# A minibinder on the helical surface of a cyclic nucleotide-binding domain

The binder covered a largely hydrophobic surface, bordered by arginines, on a cyclic nucleotide-binding domain-containing protein from Micromonosporaceae. Most of this surface lay along the target's C-terminal helical stretch, with a neighboring patch supplied by an earlier helix. The starting design had 67 residues and three helices.

Target sequence: MASGLFDYPGREPAADAGVLLREASMADWTMIGEHAQRRRYESGERILAANDAERCLWIVVAGRVTVAAGRHVVDELGPSGVFGELTFLTGEPAQATVHASTDVTVLRLSLAGFEVLAGKDPTLARHLLFDLARVLAIRLHRLRRLVVR

Starting design: SLEAFIRRTELPPNEEFYEFGGLKRDEIDELRRLARGHEELAAEVEASARVRDAIVRLWREIEEAEQ

Predicted starting complex, target first:
Amino acid sequence: MASGLFDYPGREPAADAGVLLREASMADWTMIGEHAQRRRYESGERILAANDAERCLWIVVAGRVTVAAGRHVVDELGPSGVFGELTFLTGEPAQATVHASTDVTVLRLSLAGFEVLAGKDPTLARHLLFDLARVLAIRLHRLRRLVVR
Amino acid sequence: SLEAFIRRTELPPNEEFYEFGGLKRDEIDELRRLARGHEELAAEVEASARVRDAIVRLWREIEEAEQ
Repeated sequence: MASGLFDYPGREPAADAGVLLREASMADWTMIGEHAQRRRYESGERILAANDAERCLWIVVAGRVTVAAGRHVVDELGPSGVFGELTFLTGEPAQATVHASTDVTVLRLSLAGFEVLAGKDPTLARHLLFDLARVLAIRLHRLRRLVVR
Repeated sequence: SLEAFIRRTELPPNEEFYEFGGLKRDEIDELRRLARGHEELAAEVEASARVRDAIVRLWREIEEAEQ
């Protein structure tokens, strides 16, 4: 990981991933917001710590965040970016720390909140899962470039 | 392909989405093979496999609840 971070050309797919949830209507965002918690952070604040086990998905509404594994930056996310998906989906402790790079507003959606949302709007819940699958596909594409080079 | 999936913007039918989780397994298996000897990359591949399985499981739960 660390050895390839500075020479890794595959950060391009991560940059292209910022289109998540762009297809969501205002009604969709209202529904998500009704089942999530809005949180604000100042530049430099830690939003998610490594080893956190709370099953929550984080969605960037405004600003930018930096995802780091140890001391190495793994990714940077702007509006519509999502993080925390490993713990949200699997229950495994977070493997990365996330900091606000600017002033940031996020939505924090717990697994329980997602399940209530899915009962009320299963199509929206599937869109969220599809977006998470796209994030995964981008990660796999990045990993492929790392191992192939 | 992963690149084709990344570009997809429309919600796939249930059958196609399940194939993503199942059919994309051969791409993950290839990454496992290629990452042999690269401990940190291999760990990321395994975590990605667990994430994929969890996404498929949640999708199936939504489909079942709708029926």

All structures and effects described here were computed, with each design judged at its predicted interface, and none was measured. Each round mutated the best design so far and was compared with it.

## Helices 2 and 3 and the loop after helix 1

In round 1, L58M in binder helix 3 ranked far lower. Leucine had rested against target L129, and methionine kept that contact while also reaching target L89. However, the binder shifted, and helix 1 lost contacts with target A133, R134 and A137. The compact, branched leucine may have seated the helix better than a flexible chain.

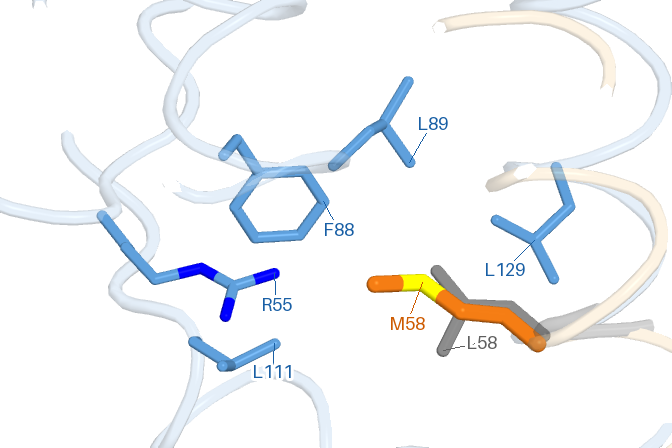
Binder L58M near target L89 and L129, with the old side chain in gray, the new one in orange and target residues in blue. Throughout, dashed lines are the polar contacts of just the one model drawn; the discussion ignores those that don't recur across predictions.

Round 2, L31F/E40Y, was strongly disfavored by the calculation. In helix 2, phenylalanine met target L140 and R144, as leucine had. In helix 3, tyrosine reached target A69 and V74, where glutamate had no stable partner. Despite the added aromatic surface, the binder moved and helix 1 again lost contacts. Neither mutation was tested alone.

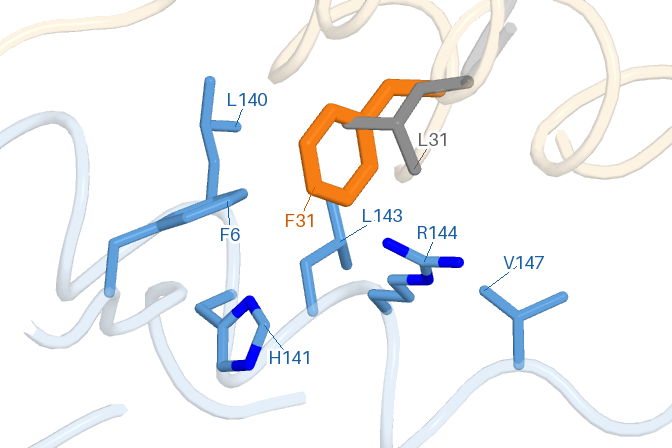
Binder L31F beside target L140, L143 and R144.

The loop mutation E10Q, in round 3, was expected to reduce affinity sharply. Glutamate had only grazed target F130, and glutamine found no lasting contact. The binder shifted, with its F5 leaving target A133 and A137 and meeting H127. The local contacts did not explain so large an effect.

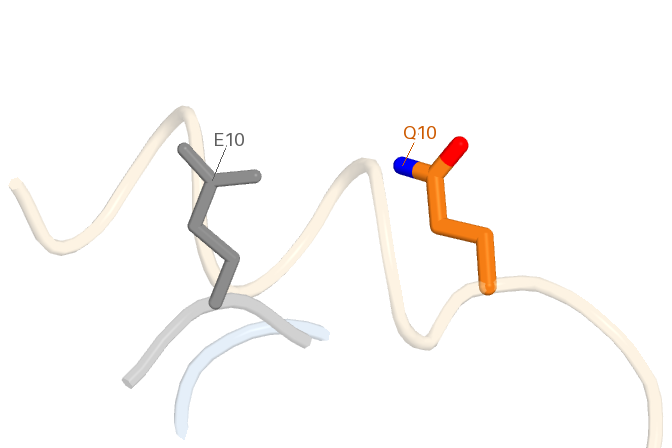
Binder E10Q, with the old binder laid onto the new pose and no target residue close enough to draw.

In round 4, E44R in helix 3 came out far behind in the prediction. Both side chains lay against target L143, but the binder moved and lost helix 1 contacts. A positive charge may have been poorly suited to a helix carrying target R139 and R142.

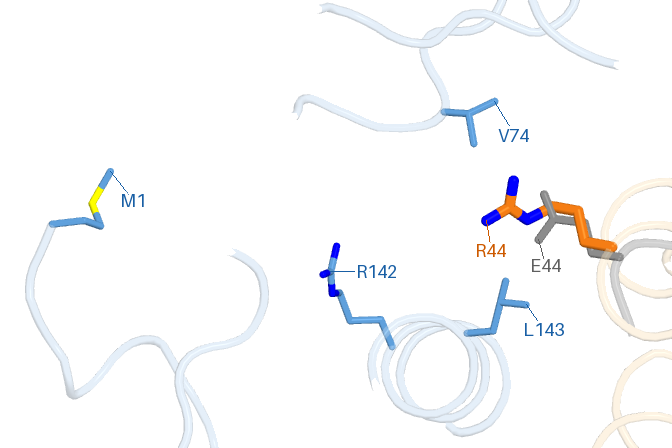
Binder E44R near target R142 and L143.

## Helix 3 and the loop region

Round 5 introduced V51N, which was expected to hurt badly. Valine in helix 3 had nestled against target L86 and L136, whereas the variant could not be placed reliably on the target. Burying a polar amide between leucines would plausibly cost hydrogen bonds to water without replacing them.

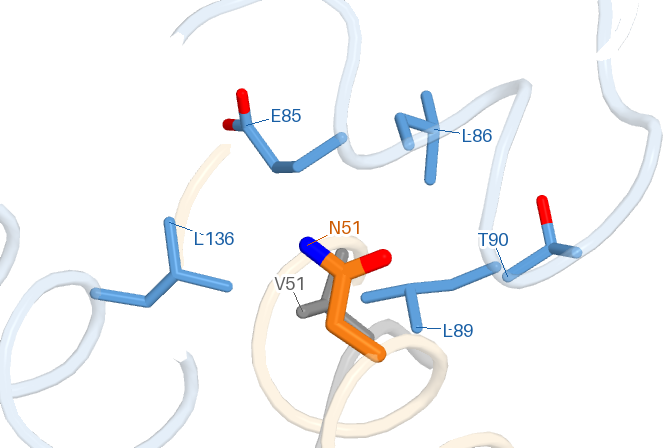
Binder V51N among target L86, L89 and L136.

V45F/E66L, both in helix 3, ranked much lower in round 6. Valine had only brushed target L143, while phenylalanine reached L140, L143 and V147. Leucine kept the glutamate's contact with target P122 but gave up its salt bridge to R126, which binder E63 took over. The binder shifted and helix 1 lost contacts, so wider packing at one site did not ensure a better interface.

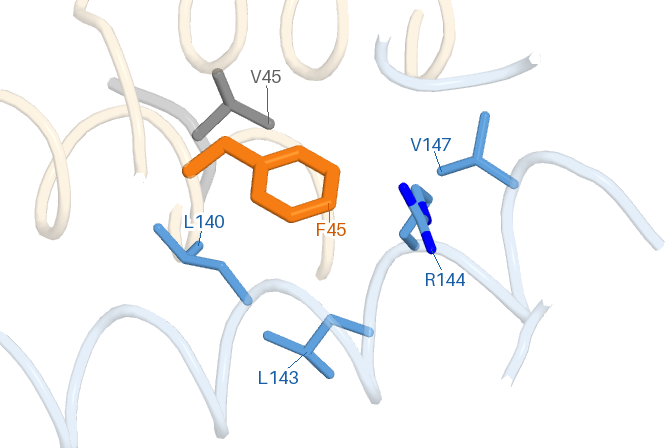
Binder V45F facing target L140, L143 and V147.

In round 7, N14L at the start of helix 2 was expected to reduce affinity. Asparagine had lightly touched target R126, and leucine had no consistent partner. Binder I6 also lost its backbone hydrogen bond to target R134 and its packing against A137. Asparagine often stabilizes helix starts, so its removal may have disturbed the preceding loop.

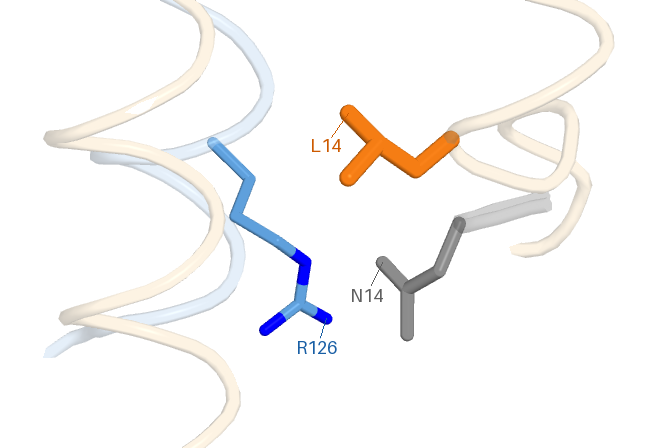
Binder N14L near target R126.

The calculation strongly disfavored L11N/L58R in round 8. The loop leucine had covered target R126, H127 and F130, and asparagine held none of them. Arginine in helix 3 retained target L129, reached F114 and formed a salt bridge with E115, yet the binder was displaced. Lost hydrophobic cover in the loop and a poorer fit at binder position 58 could both have contributed.

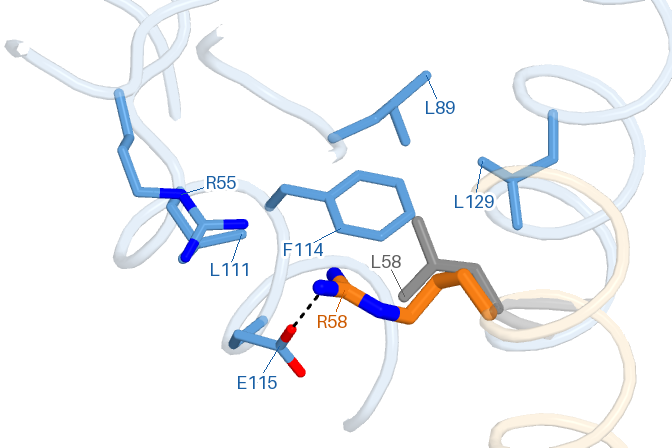
Binder L58R with target F114, E115 and L129.

Round 9, S48E, came out far behind in the prediction. The small serine in helix 3 had sat against target L140, and glutamate left the model without a dependable binding arrangement. Although target R139 was nearby, the site may have been too tight and nonpolar for a carboxylate.

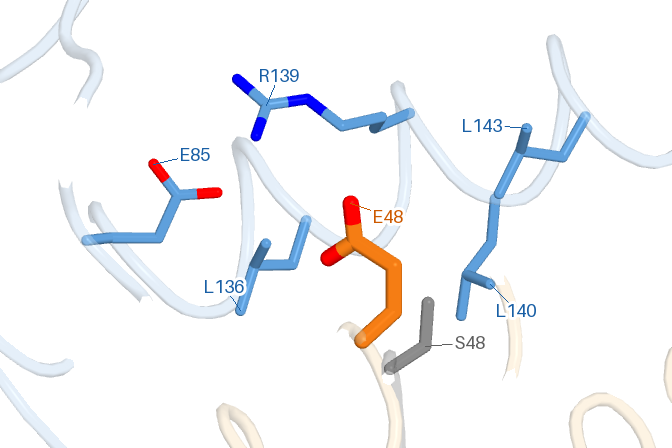
Binder S48E near target L136, R139 and L140.

## Helix 1 and contacts near the target's C terminus

In round 10, F5L/L31T was expected to reduce affinity greatly. The helix 1 phenylalanine had spanned target F130, A133, R134 and A137, whereas leucine met only H127 in a shifted complex. Threonine in helix 2 preserved the contacts with target L140 and R144. The contacts pointed to loss of the broad aromatic ring, although the mutations were not separated.

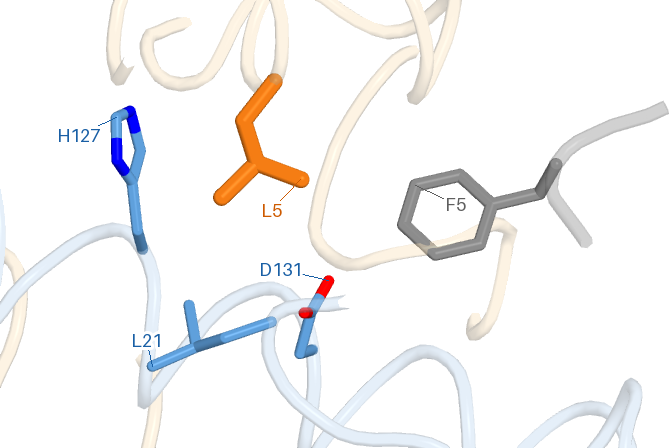
Binder F5L near target H127 and D131, with the old binder laid onto the new pose.

L34Q in helix 2 ranked far lower in round 11. Leucine had lain against target V147, while glutamine touched V148 instead, and the binder moved at the expense of helix 1 contacts. A branched hydrocarbon was probably the better match for V147.

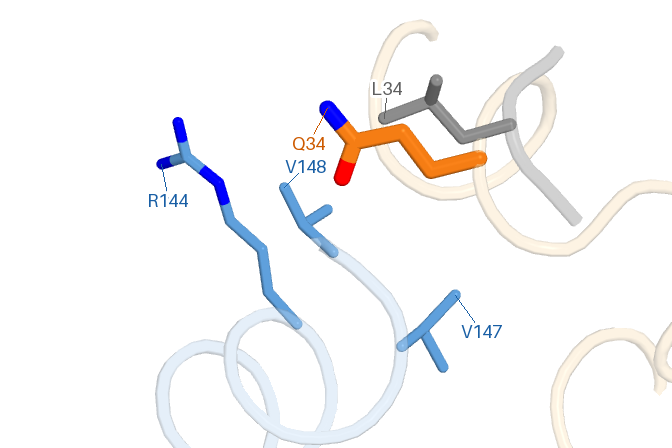
Binder L34Q beside target R144, V147 and V148.

Round 12 combined L2T/L34M and was expected to hurt substantially. In helix 1, leucine had contacted target A137 and H141, but threonine merely skimmed R126 as the binder repositioned. Methionine in helix 2 exchanged target V147 for R144. Thus both replacements of binder L34 lost V147, though here L2T may have shared the cost.

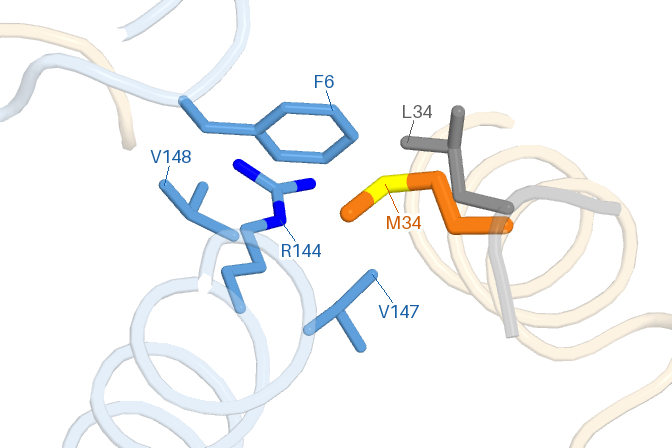
Binder L34M near target R144 and V147.

In round 13, E30W/L41P was heavily disfavored by the calculation, and no trustworthy complex emerged. The helix 2 glutamate had formed a salt bridge with target R144, and the helix 3 leucine had covered target L146 and V147. Tryptophan could not supply that charge and proline tends to disrupt helices, so either might have been responsible.

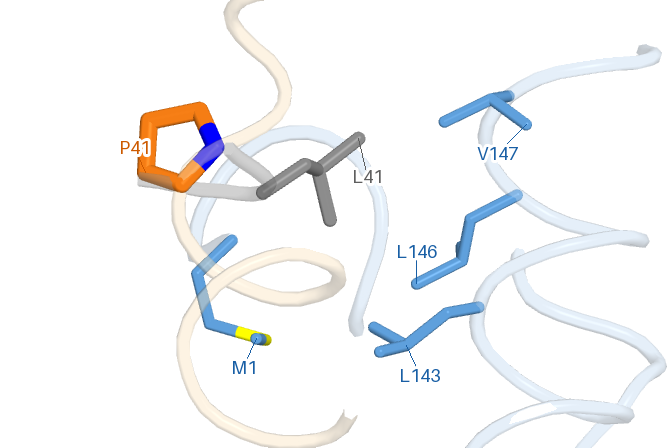
Binder L41P near target L143, L146 and V147, with the variant laid onto the earlier design's pose.

## The binder's N-terminal half

In round 14, I6V/E27A was expected to enhance affinity. The helix 1 isoleucine had touched target A137 and I138 and made a backbone hydrogen bond to R134, while valine packed against R134. In helix 2, alanine met target F6, where glutamate had no regular contact. Binder K24 gained target L140 and binder L31 gained L143, although binder F5 lost R134 and binder S48 lost L140. The smaller side chains may have let helix 2 settle closer, but their contributions were not isolated. Both mutations were carried forward.

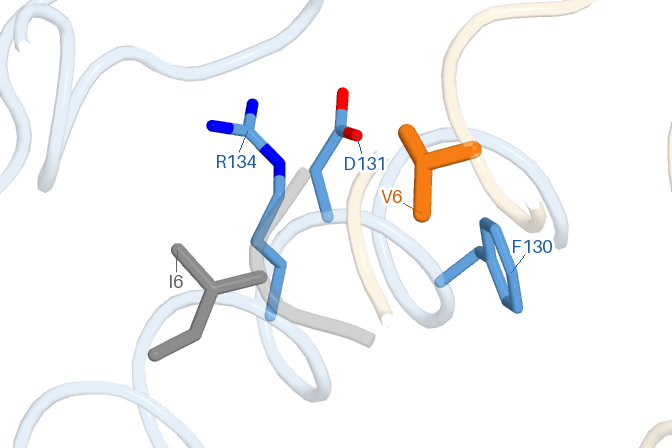
Binder I6V near target F130 and R134, with the old binder laid onto the new pose.

Round 15, E3P/L11I, ranked far lower than this new best design so far. The helix 1 glutamate had just touched target R11, and proline had no steady partner. In the loop, leucine had contacted target T123, R126 and H127, whereas isoleucine met R126 and F130. The binder shifted and its K24 lost target L140. Either the proline or the altered branching in the loop may have changed the backbone.

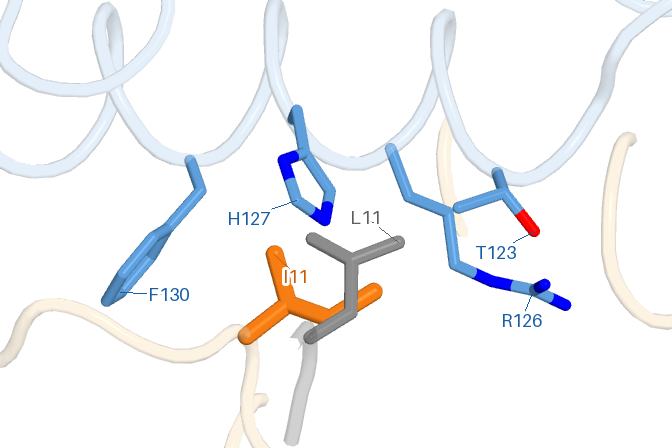
Binder L11I among target T123, R126, H127 and F130.

In round 16, K24I in helix 2 came out ahead in the prediction and was kept. Lysine had stretched across target L136, A137 and L140, while isoleucine sat against A133 and L136. Binder F20 gained target R134 and A137, and binder E30 added packing against R144, although binder L41 lost L146. Isoleucine probably suited this nonpolar patch because it offered hydrophobic surface without a charge.

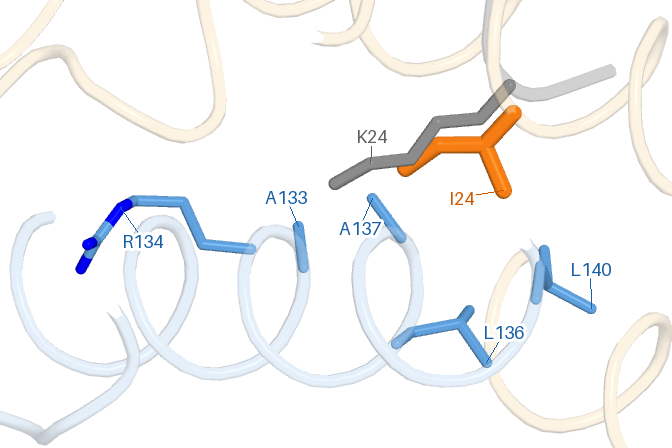
Binder K24I facing target A133, L136 and L140.

## The interface as a whole

The best design overall carried I6V/K24I/E27A. It ranked far higher than the starting design, and its interface was predicted with confidence.

Final design: SLEAFVRRTELPPNEEFYEFGGLIRDAIDELRRLARGHEELAAEVEASARVRDAIVRLWREIEEAEQ

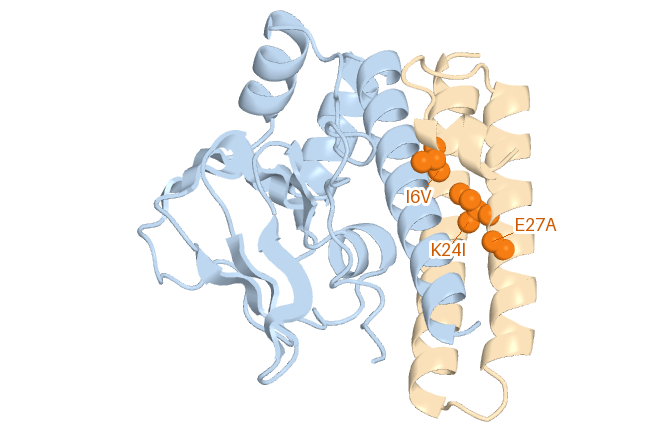
The final complex, with the target in pale blue, the binder in pale orange and side chains that differ from the start as orange spheres.

The predictions favored hydrophobic cover along the target's C-terminal helical stretch. Binder F17, F20 and W59 surrounded target F130, and I24 covered target A133 and L136. Binder V51, I55 and L58 lined the patch formed by target L86, L89, L129 and L136. Binder leucines 31, 34 and 41 covered the stretch from target L140 to V147, while L11 lay against target R126 and H127.

At the edges, the modelled interface paired binder E30 with target R144, binder E66 with target R126, and binder R50 with target E92. The backbone of binder V6 hydrogen-bonded to target R134.

The calculation favored branched nonpolar side chains at binder positions 24, 34, 51 and 58, serine over glutamate at 48, and smaller residues at 6 and 27 as a pair. It disfavored polar replacements at nonpolar contacts, arginine at 44, and changes to E10 or N14 despite their slight contact with the target. Added bulk or a new salt bridge was not favored when it came with displacement of helix 1.